The target is a bacterial transcriptional regulator of the MerR family, from Pseudomonadota.

Target sequence: MVQSQDLNFTISKLAAHCGVGVETVRFYQRNELLEIPQAQQGATRRYGQAHVERLQFIKKAQLAGFTLREIKQLIALDSTEERSQVLALAQERLQDIERKIIDLHDARDALSQLVNACQTGHAGPCPIIESFETSSSKNKVV

The starting design is a helical minibinder of 79 residues: SSSSESERARLLGADEEHLELIDRFLARLADVARSQGREAATEAYFAIMDEHGDDFTLAEIDYFFDRFADEMDAIFSGQ

Here is the predicted structure of the unmutated complex.
């Protein structure tokens, strides 16, 4: 109806604007993460800035690794009186992220050592297979 | 699997057990698609998401959806 600051997208334009597929938008609607606007009589459903902002929120929650259940909880949570519940969800997610970062760093370090060994090594068996023995060399079997 | 999508999902907190479960769902959906067609597979996909989706992260859901779309395209478009 109005200028670009008063957006009036079809679902396809909303999805393209937000960098997601149309089926992703419909999935969010099916799960009540994004409201379905009322259609005017005989008109196509129209989406505005509030829908763009909600999709941007959902994308940020995706980057933080929240589950669908957690995102539903975040959206349903009310005013500042619910802040401790939001904080608890965010803290748990942050701990999971930190654990995965540590695991990724360990994997990168292990692979880097194998690549370096292959680059500087001699003719003979690839040391990548030999590195598996390092993780088991401490007599894990009784 | 789509290595770039699975790597992104893992970086965003995807659980390996959940990715393995999703891969099993994808195999079942491919069988439904081949035997009963794209519409039946699409309905089965949504039924799985209705039952299990709340326990997945959005990264896992994006992985599942992207992989499902790729599988449907491969089955019905690739001839």
């Amino acid at each position: 109806m109005v200028q670009s600051q008063d957006l009036n997208f079809t679902i396809s334009k909303l999805a393209a604007h937000c960098g997601v597929g149309v089926e992703t938008v419909r999935f969010y609607q099916r799960n009540e993460l994004l409201e379905i606007p009322q259609a005017q009589q005989g008109a196509t459903r129209r989406y505005g800035q509030a829908h763009v902002e909600r999709l941007q929120f959902i994308k940020k929650a995706q980057l933080a690794g929240f589950t669908l259940r957690e995102i539903k909880q975040l959206i349903a949570l009310d005013s500042t009186e619910e802040r401790s519940q939001v904080l608890a969800l965010a803290q748990e997610r942050l701990q999971d992220i930190e654990r995965k970062i540590i695991d990724l760093h360990d994997a990168r370090d292990a692979l880097s050592q194998l690549v370096n060994a292959c680059q500087t090594g001699h003719a003979g068996p690839c040391p990548i297979i030999e590195s598996f023995e390092t993780s088991s060399s401490k007599n894990k079997v009784v | 699997s789509s290595s770039s999508e699975s790597e992104r999902a893992r970086l965003l907190g995807a659980d390996e057990e959940h990715l393995e479960l999703i891969d099993r769902f994808l195999a079942r959906l491919a069988d439904v698609a081949r035997s009963q067609g794209r519409e039946a597979a699409t309905e089965a996909y949504f039924a799985i998401m209705d039952e299990h989706g709340d326990d997945f992260t959005l990264a896992e859901i994006d992985y599942f959806f992207d992989r499902f779309a790729d599988e449907m395209d491969a089955i019905f478009s690739g001839q």

The site on the target is mostly helical. It offers nonpolar and aromatic side chains (Phe27, Tyr28, Leu68, Ile71), polar and acidic ones (Thr24, Gln62, Glu23), basic ones (Arg30, Arg69, Lys72, Lys100), and a short loop from Gly65 to Thr67.

All structures and binding outcomes here are computed predictions rather than measurements. Each mutant is built from and compared with the baseline, the best design so far. At first that is the starting design, which has no reliable placement on the target.

## Asp54→Leu and Ala59→Lys

These mutations remove a negative charge from binder helix 3 and add a positive one to helix 4. Neither original residue has contacts we can trust. The mutant is a poorer predicted binder and is dropped. It also lacks a reliable placement, so contacts cannot explain the result.

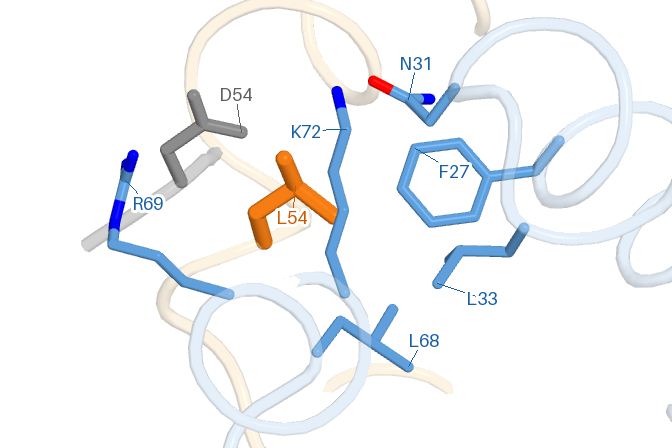
Asp54→Leu, with the old side chain in gray, the new one in orange, and target residues including Leu68, Arg69 and Lys72 in blue. Throughout, dashed lines are the polar contacts of just the one model drawn; only those that persist from model to model count as bonds in the text.

## Phe46→Leu and Asp55→Arg

Within helix 3, an aromatic ring becomes aliphatic and a charge is reversed, again with no dependable starting contacts. Together the mutations are predicted to be damaging. The placement remains uncertain, leaving the cause open, and the starting design stays the baseline.

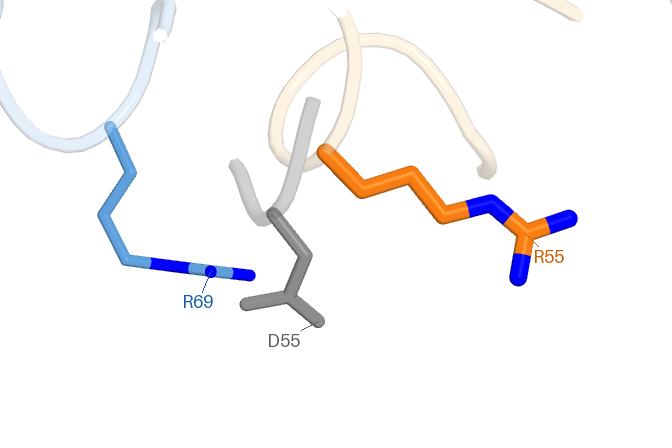
Asp55→Arg beside target Arg69.

## Phe65→Met

In helix 4, a rigid ring with no established partners gives way to a flexible, sulfur-containing chain. This mutant is a far better predicted binder and becomes the baseline.

The binder now has a credible placement, with Met65 against target Glu23, Thr24 and Phe27. Methionine probably bends to fit a surface that the broader ring suits poorly, while still burying nonpolar area.

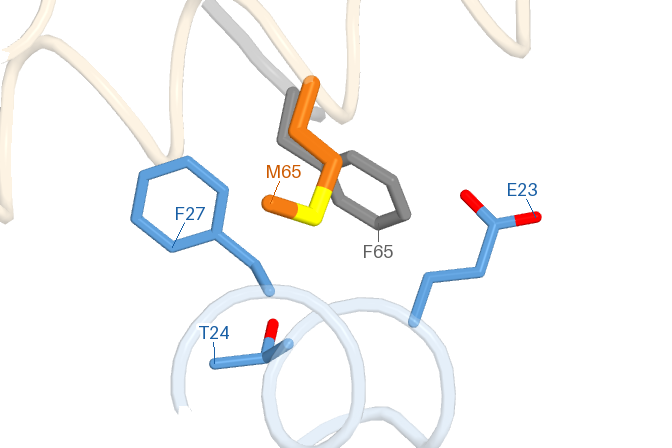
Phe65→Met with target Glu23, Thr24 and Phe27.

## Leu12→Phe and Asp62→Ser

Binder Leu12, in helix 1, grazes target Gln62 and Leu63, while binder Asp62, in helix 4, hydrogen-bonds to target Gln62. The pair of mutations is predicted to be tolerated, without a gain, and is not kept.

Phe12 rests more fully on target Leu63, but the shorter Ser62 hardly reaches the glutamine. A gain may offset a loss, or both changes may matter little.

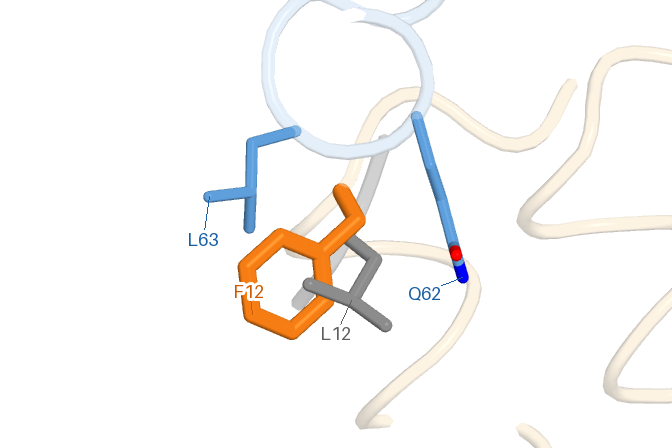
Leu12→Phe near target Gln62 and Leu63.

## Thr57→Trp and Asp62→Phe

Binder Thr57, in the loop between helices 3 and 4, lies against target Phe66 and Thr67. Both it and Asp62, the partner of target Gln62, become large aromatics. The result is a far poorer predicted binder, and it is discarded.

The mutant no longer settles reliably on the target. Crowding is plausible, as is the cost of replacing a polar partner with a ring, but we cannot tell which mutation is responsible.

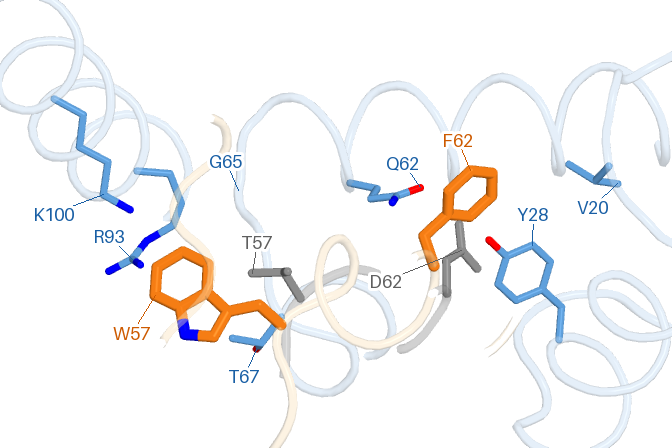
Thr57→Trp and Asp62→Phe among target residues including Tyr28, Gln62, Gly65 and Thr67.

## Thr57→Leu

The same threonine, beside target Phe66 and Thr67, now changes alone. Leucine is predicted to be tolerated, and the baseline stands.

Leu57 meets target Gly65 and Thr67, and neighboring binder Leu58 gains contact with target Leu68. The threonine hydroxyl appears dispensable, and the contacts rearrange without a net benefit.

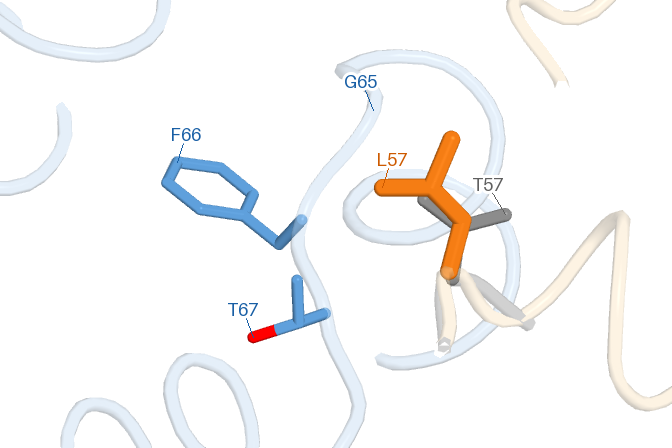
Thr57→Leu with target Gly65, Phe66 and Thr67.

## Phe56→Met

Binder Phe56, in the same loop, forms a backbone-to-backbone hydrogen bond with target Leu68. With methionine here, predicted binding is essentially unchanged, so phenylalanine stays.

The bond survives, although binder Thr57 loses contact with target Thr67. This suggests that position 56 works mainly through its backbone and does not require a ring.

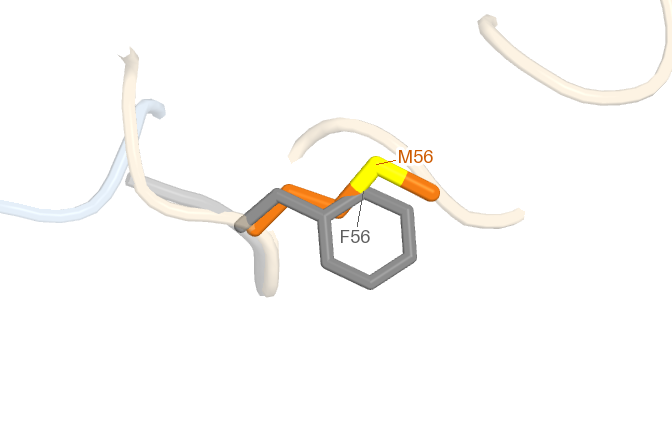
Phe56→Met, with no target residue close enough to be drawn.

## Phe46→Gln and Gly53→Ala

In helix 3, Phe46 leans on target Arg30, and Gly53 only brushes target Leu68. The combination is predicted to be advantageous, and both mutations join Met65 in the baseline.

Gln46 stays against Arg30 and adds a hydrogen bond, for which an amide oxygen is well suited. The new methyl group of Ala53 reaches target Phe27, and alanine also favors a helix more than glycine does. Either mutation, or both, could account for the gain.

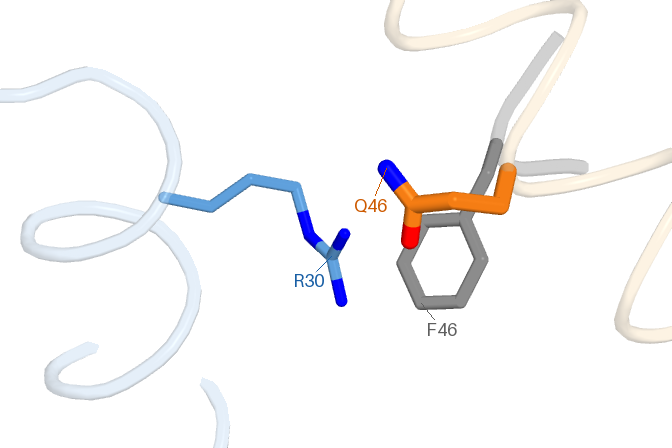
Phe46→Gln beside target Arg30.

## Phe56→Pro and Met65→Leu

Phe56 makes the backbone bond to target Leu68, and Met65 lies on target Thr24 and Phe27 in this baseline. Changing both is predicted to be severely damaging, and neither mutation is retained.

No dependable placement remains. Proline has no backbone NH to donate and restricts the loop's shape, while branched leucine is less adaptable than methionine. Both are reasonable suspects.

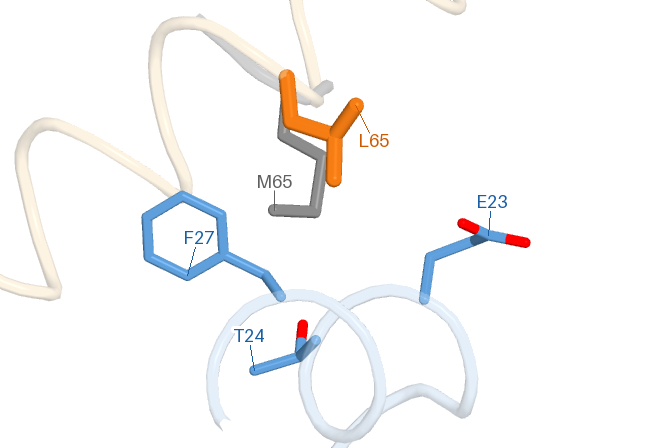
Met65→Leu with target Glu23, Thr24 and Phe27, the mutant overlaid on the baseline's pose.

## Gly13→Met

Gly13 sits in a binder loop after helix 1 and has no consistent contact with the target. The mutation is predicted to be neutral and is left behind.

Met13 reaches target Ile97, and its backbone hydrogen-bonds to target Lys100. Such peripheral contacts may be worth little, or may only repay the loss of glycine's backbone freedom.

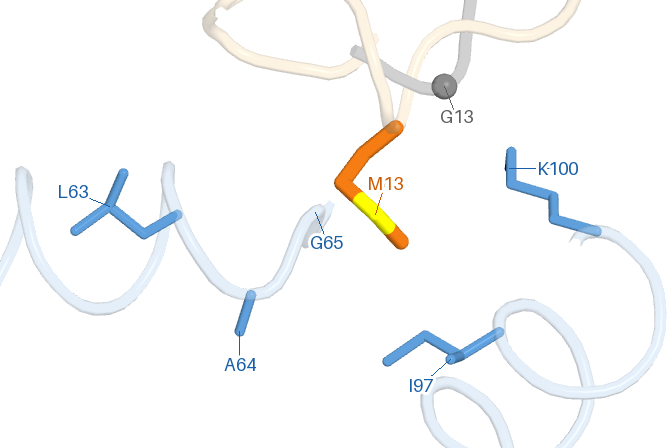
Gly13→Met near target residues including Ile97 and Lys100.

## Gln46→Lys and Asp54→His

Gln46 hydrogen-bonds to target Arg30. Asp54 forms a salt bridge with target Lys72 and lies against target Arg69, to which it is also bonded backbone to backbone. This mutant is a much poorer predicted binder and is set aside.

Lys46 puts a positive charge close to Arg30, and His54 keeps the Arg69 contacts but loses the salt bridge. Both changes plausibly worsen the match to this basic surface, in unknown shares.

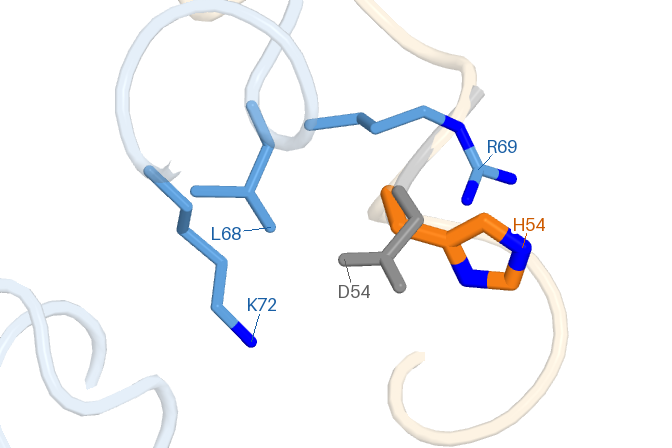
Asp54→His with target Leu68, Arg69 and Lys72.

## Asp54→Trp

Here Asp54 alone changes, exchanging the carboxylate paired with target Lys72 for a large ring system. Tryptophan is predicted to be damaging, so aspartate remains.

Trp54 spreads over target Leu68, Arg69 and Lys72 and preserves the backbone bond. However, the salt bridge disappears, and binder Ala53 loses contact with target Phe27. The added surface apparently cannot make up for these losses.

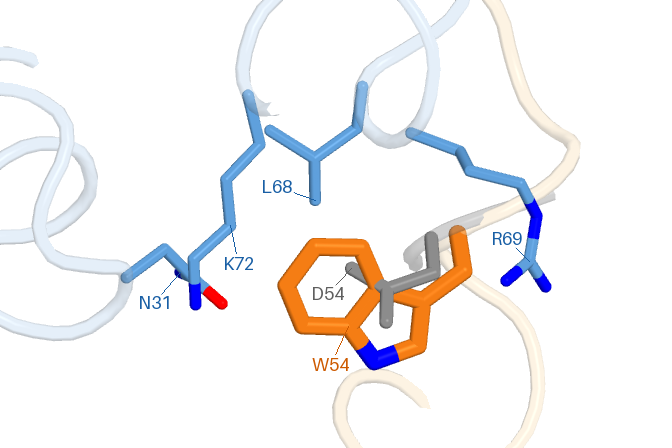
Asp54→Trp with target Asn31, Leu68, Arg69 and Lys72.

## Ala59→Asp

Ala59, near the start of helix 4, makes only glancing contact with target Gln62. Aspartate gives a better predicted binder and is carried forward.

Asp59 hydrogen-bonds to Gln62, a likely source of the gain, since a carboxylate readily accepts a bond from an amide. A negative charge near a helix's amino end can also stabilize the helix itself.

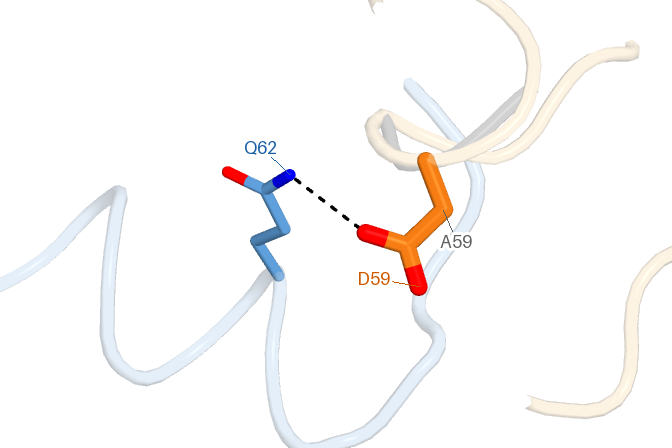
Ala59→Asp beside target Gln62.

## Ala53→Val and Ile61→Ser

Ala53 touches target Phe27, and Ile61, in helix 4, sits against target Phe27 and Leu68. Enlarging the first while making the second small and polar is predicted to be highly damaging. The baseline is unchanged.

The mutant cannot be placed with confidence. Serine gives up nonpolar surface at the center of the interface, and β-branched valine may crowd its neighbors or strain helix 3. The two effects cannot be separated.

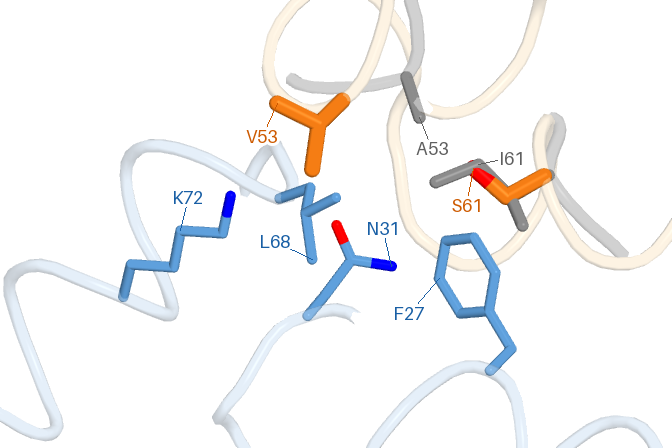
Ala53→Val and Ile61→Ser overlaid on the baseline's pose, with target Phe27, Asn31, Leu68 and Lys72.

## Asp59→Gln

Asp59, hydrogen-bonded to target Gln62, becomes longer and uncharged. The mutant is a poorer predicted binder and is not adopted.

Gln59 lies along the target glutamine and bonds to its backbone instead. Since aspartate outperforms both alanine and glutamine, its charge or its particular bonding geometry probably matters more than simply having a hydrogen bond.

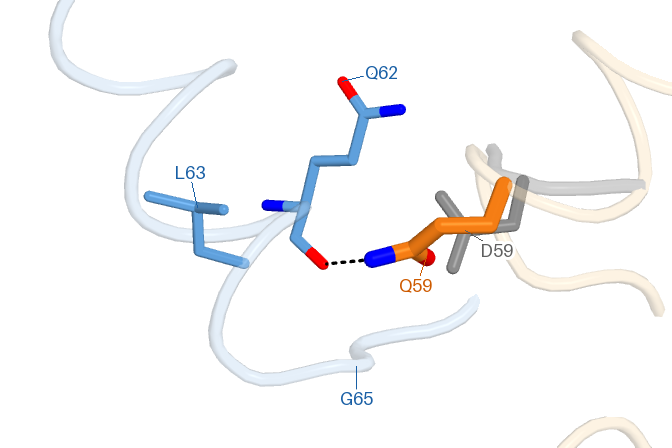
Asp59→Gln with target Gln62, Leu63 and Gly65.

## Ala53→Gln and Leu58→Met

Ala53 rests on target Phe27, while Leu58, at the start of helix 4, nestles among target Tyr28, Gln62 and Ile71. Lengthening both yields a far poorer predicted binder, which is discarded.

Gln53 keeps Phe27 and adds target Leu68 and a hydrogen bond to target Asn31. Met58 keeps leucine's partners and adds Phe27. These contacts do not explain the decline, though crowding or partial burial of a polar amide might.

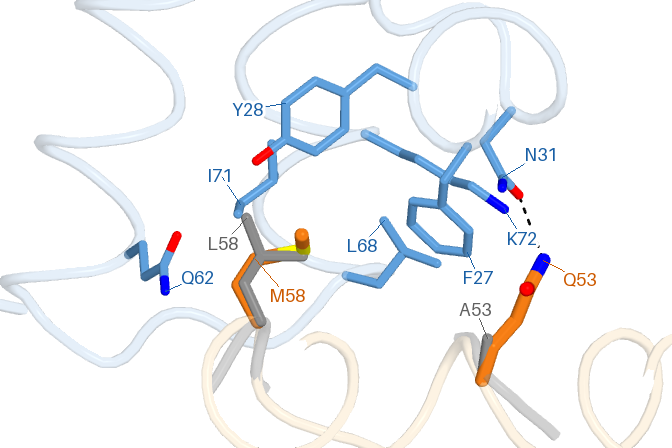
Ala53→Gln and Leu58→Met among target residues including Phe27, Tyr28, Asn31, Leu68 and Ile71.

## Phe56→Ile

The loop residue whose backbone bonds to target Leu68 now receives a β-branched side chain. The mutation is predicted to be strongly damaging, and Phe56 is retained.

Ile56 has no persistent target contact, and binder Thr57 loses target Phe66. Because methionine is tolerated here, the missing ring is an unlikely cause. Branching next to the backbone more probably disturbs the loop shape that the hydrogen bond requires.

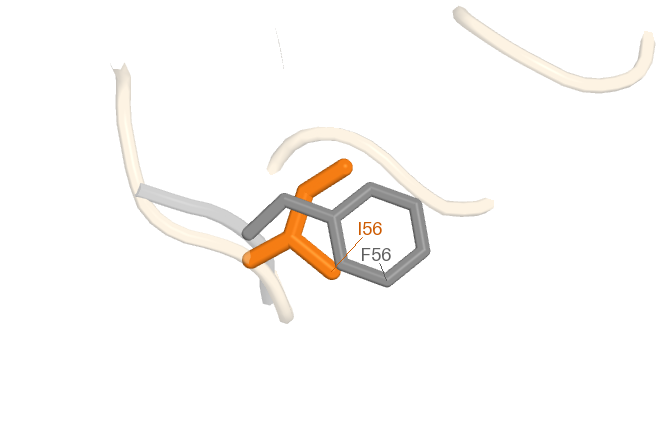
Phe56→Ile, with the old binder overlaid on the new pose and no target residue near enough to be drawn.

## The final design and what the target wants

The best design overall carries Phe46→Gln, Gly53→Ala, Ala59→Asp and Phe65→Met. It is a far better predicted binder than the starting design, and its interface is modelled with confidence.

Final sequence: SSSSESERARLLGADEEHLELIDRFLARLADVARSQGREAATEAYQAIMDEHADDFTLDEIDYFMDRFADEMDAIFSGQ

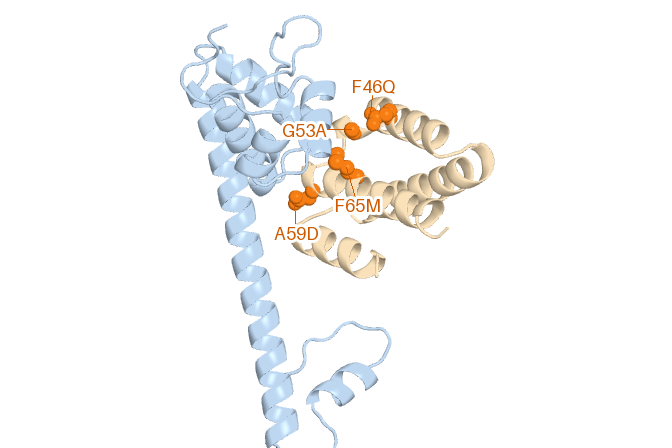
The final complex, with the target in pale blue, the binder in pale orange, and side chains that differ from the start as orange spheres.

The predictions favor a closely fitted nonpolar center built from binder helices 3 and 4. Binder Met49, Ala53, Ile61 and Met65 gather around target Phe27, and binder Leu58 covers target Tyr28 and Ile71. The clearest preference is for flexible methionine over phenylalanine at binder position 65. Small Ala53 and aliphatic Leu58 and Ile61 also look worth keeping, although that evidence comes from paired mutations.

Around this center, the predictions favor acids and hydrogen-bond acceptors. Binder Gln46 and Asp50 meet target Arg30, binder Asp55 pairs with target Arg69, and binder Asp54 pairs with target Lys72. Binder Asp59 and Asp62 both bond to target Gln62. Single mutations support aspartate at positions 54 and 59.

The connecting loop should keep its backbone bond to target Leu68, with phenylalanine or methionine at binder position 56 and threonine or leucine at 57. The predictions argue against isoleucine at 56 and against trading the salt bridge at 54 for bulk. Less directly, they also discourage proline at 56, a positive charge at 46, larger residues at 53, and large aromatics at 57 and 62 together.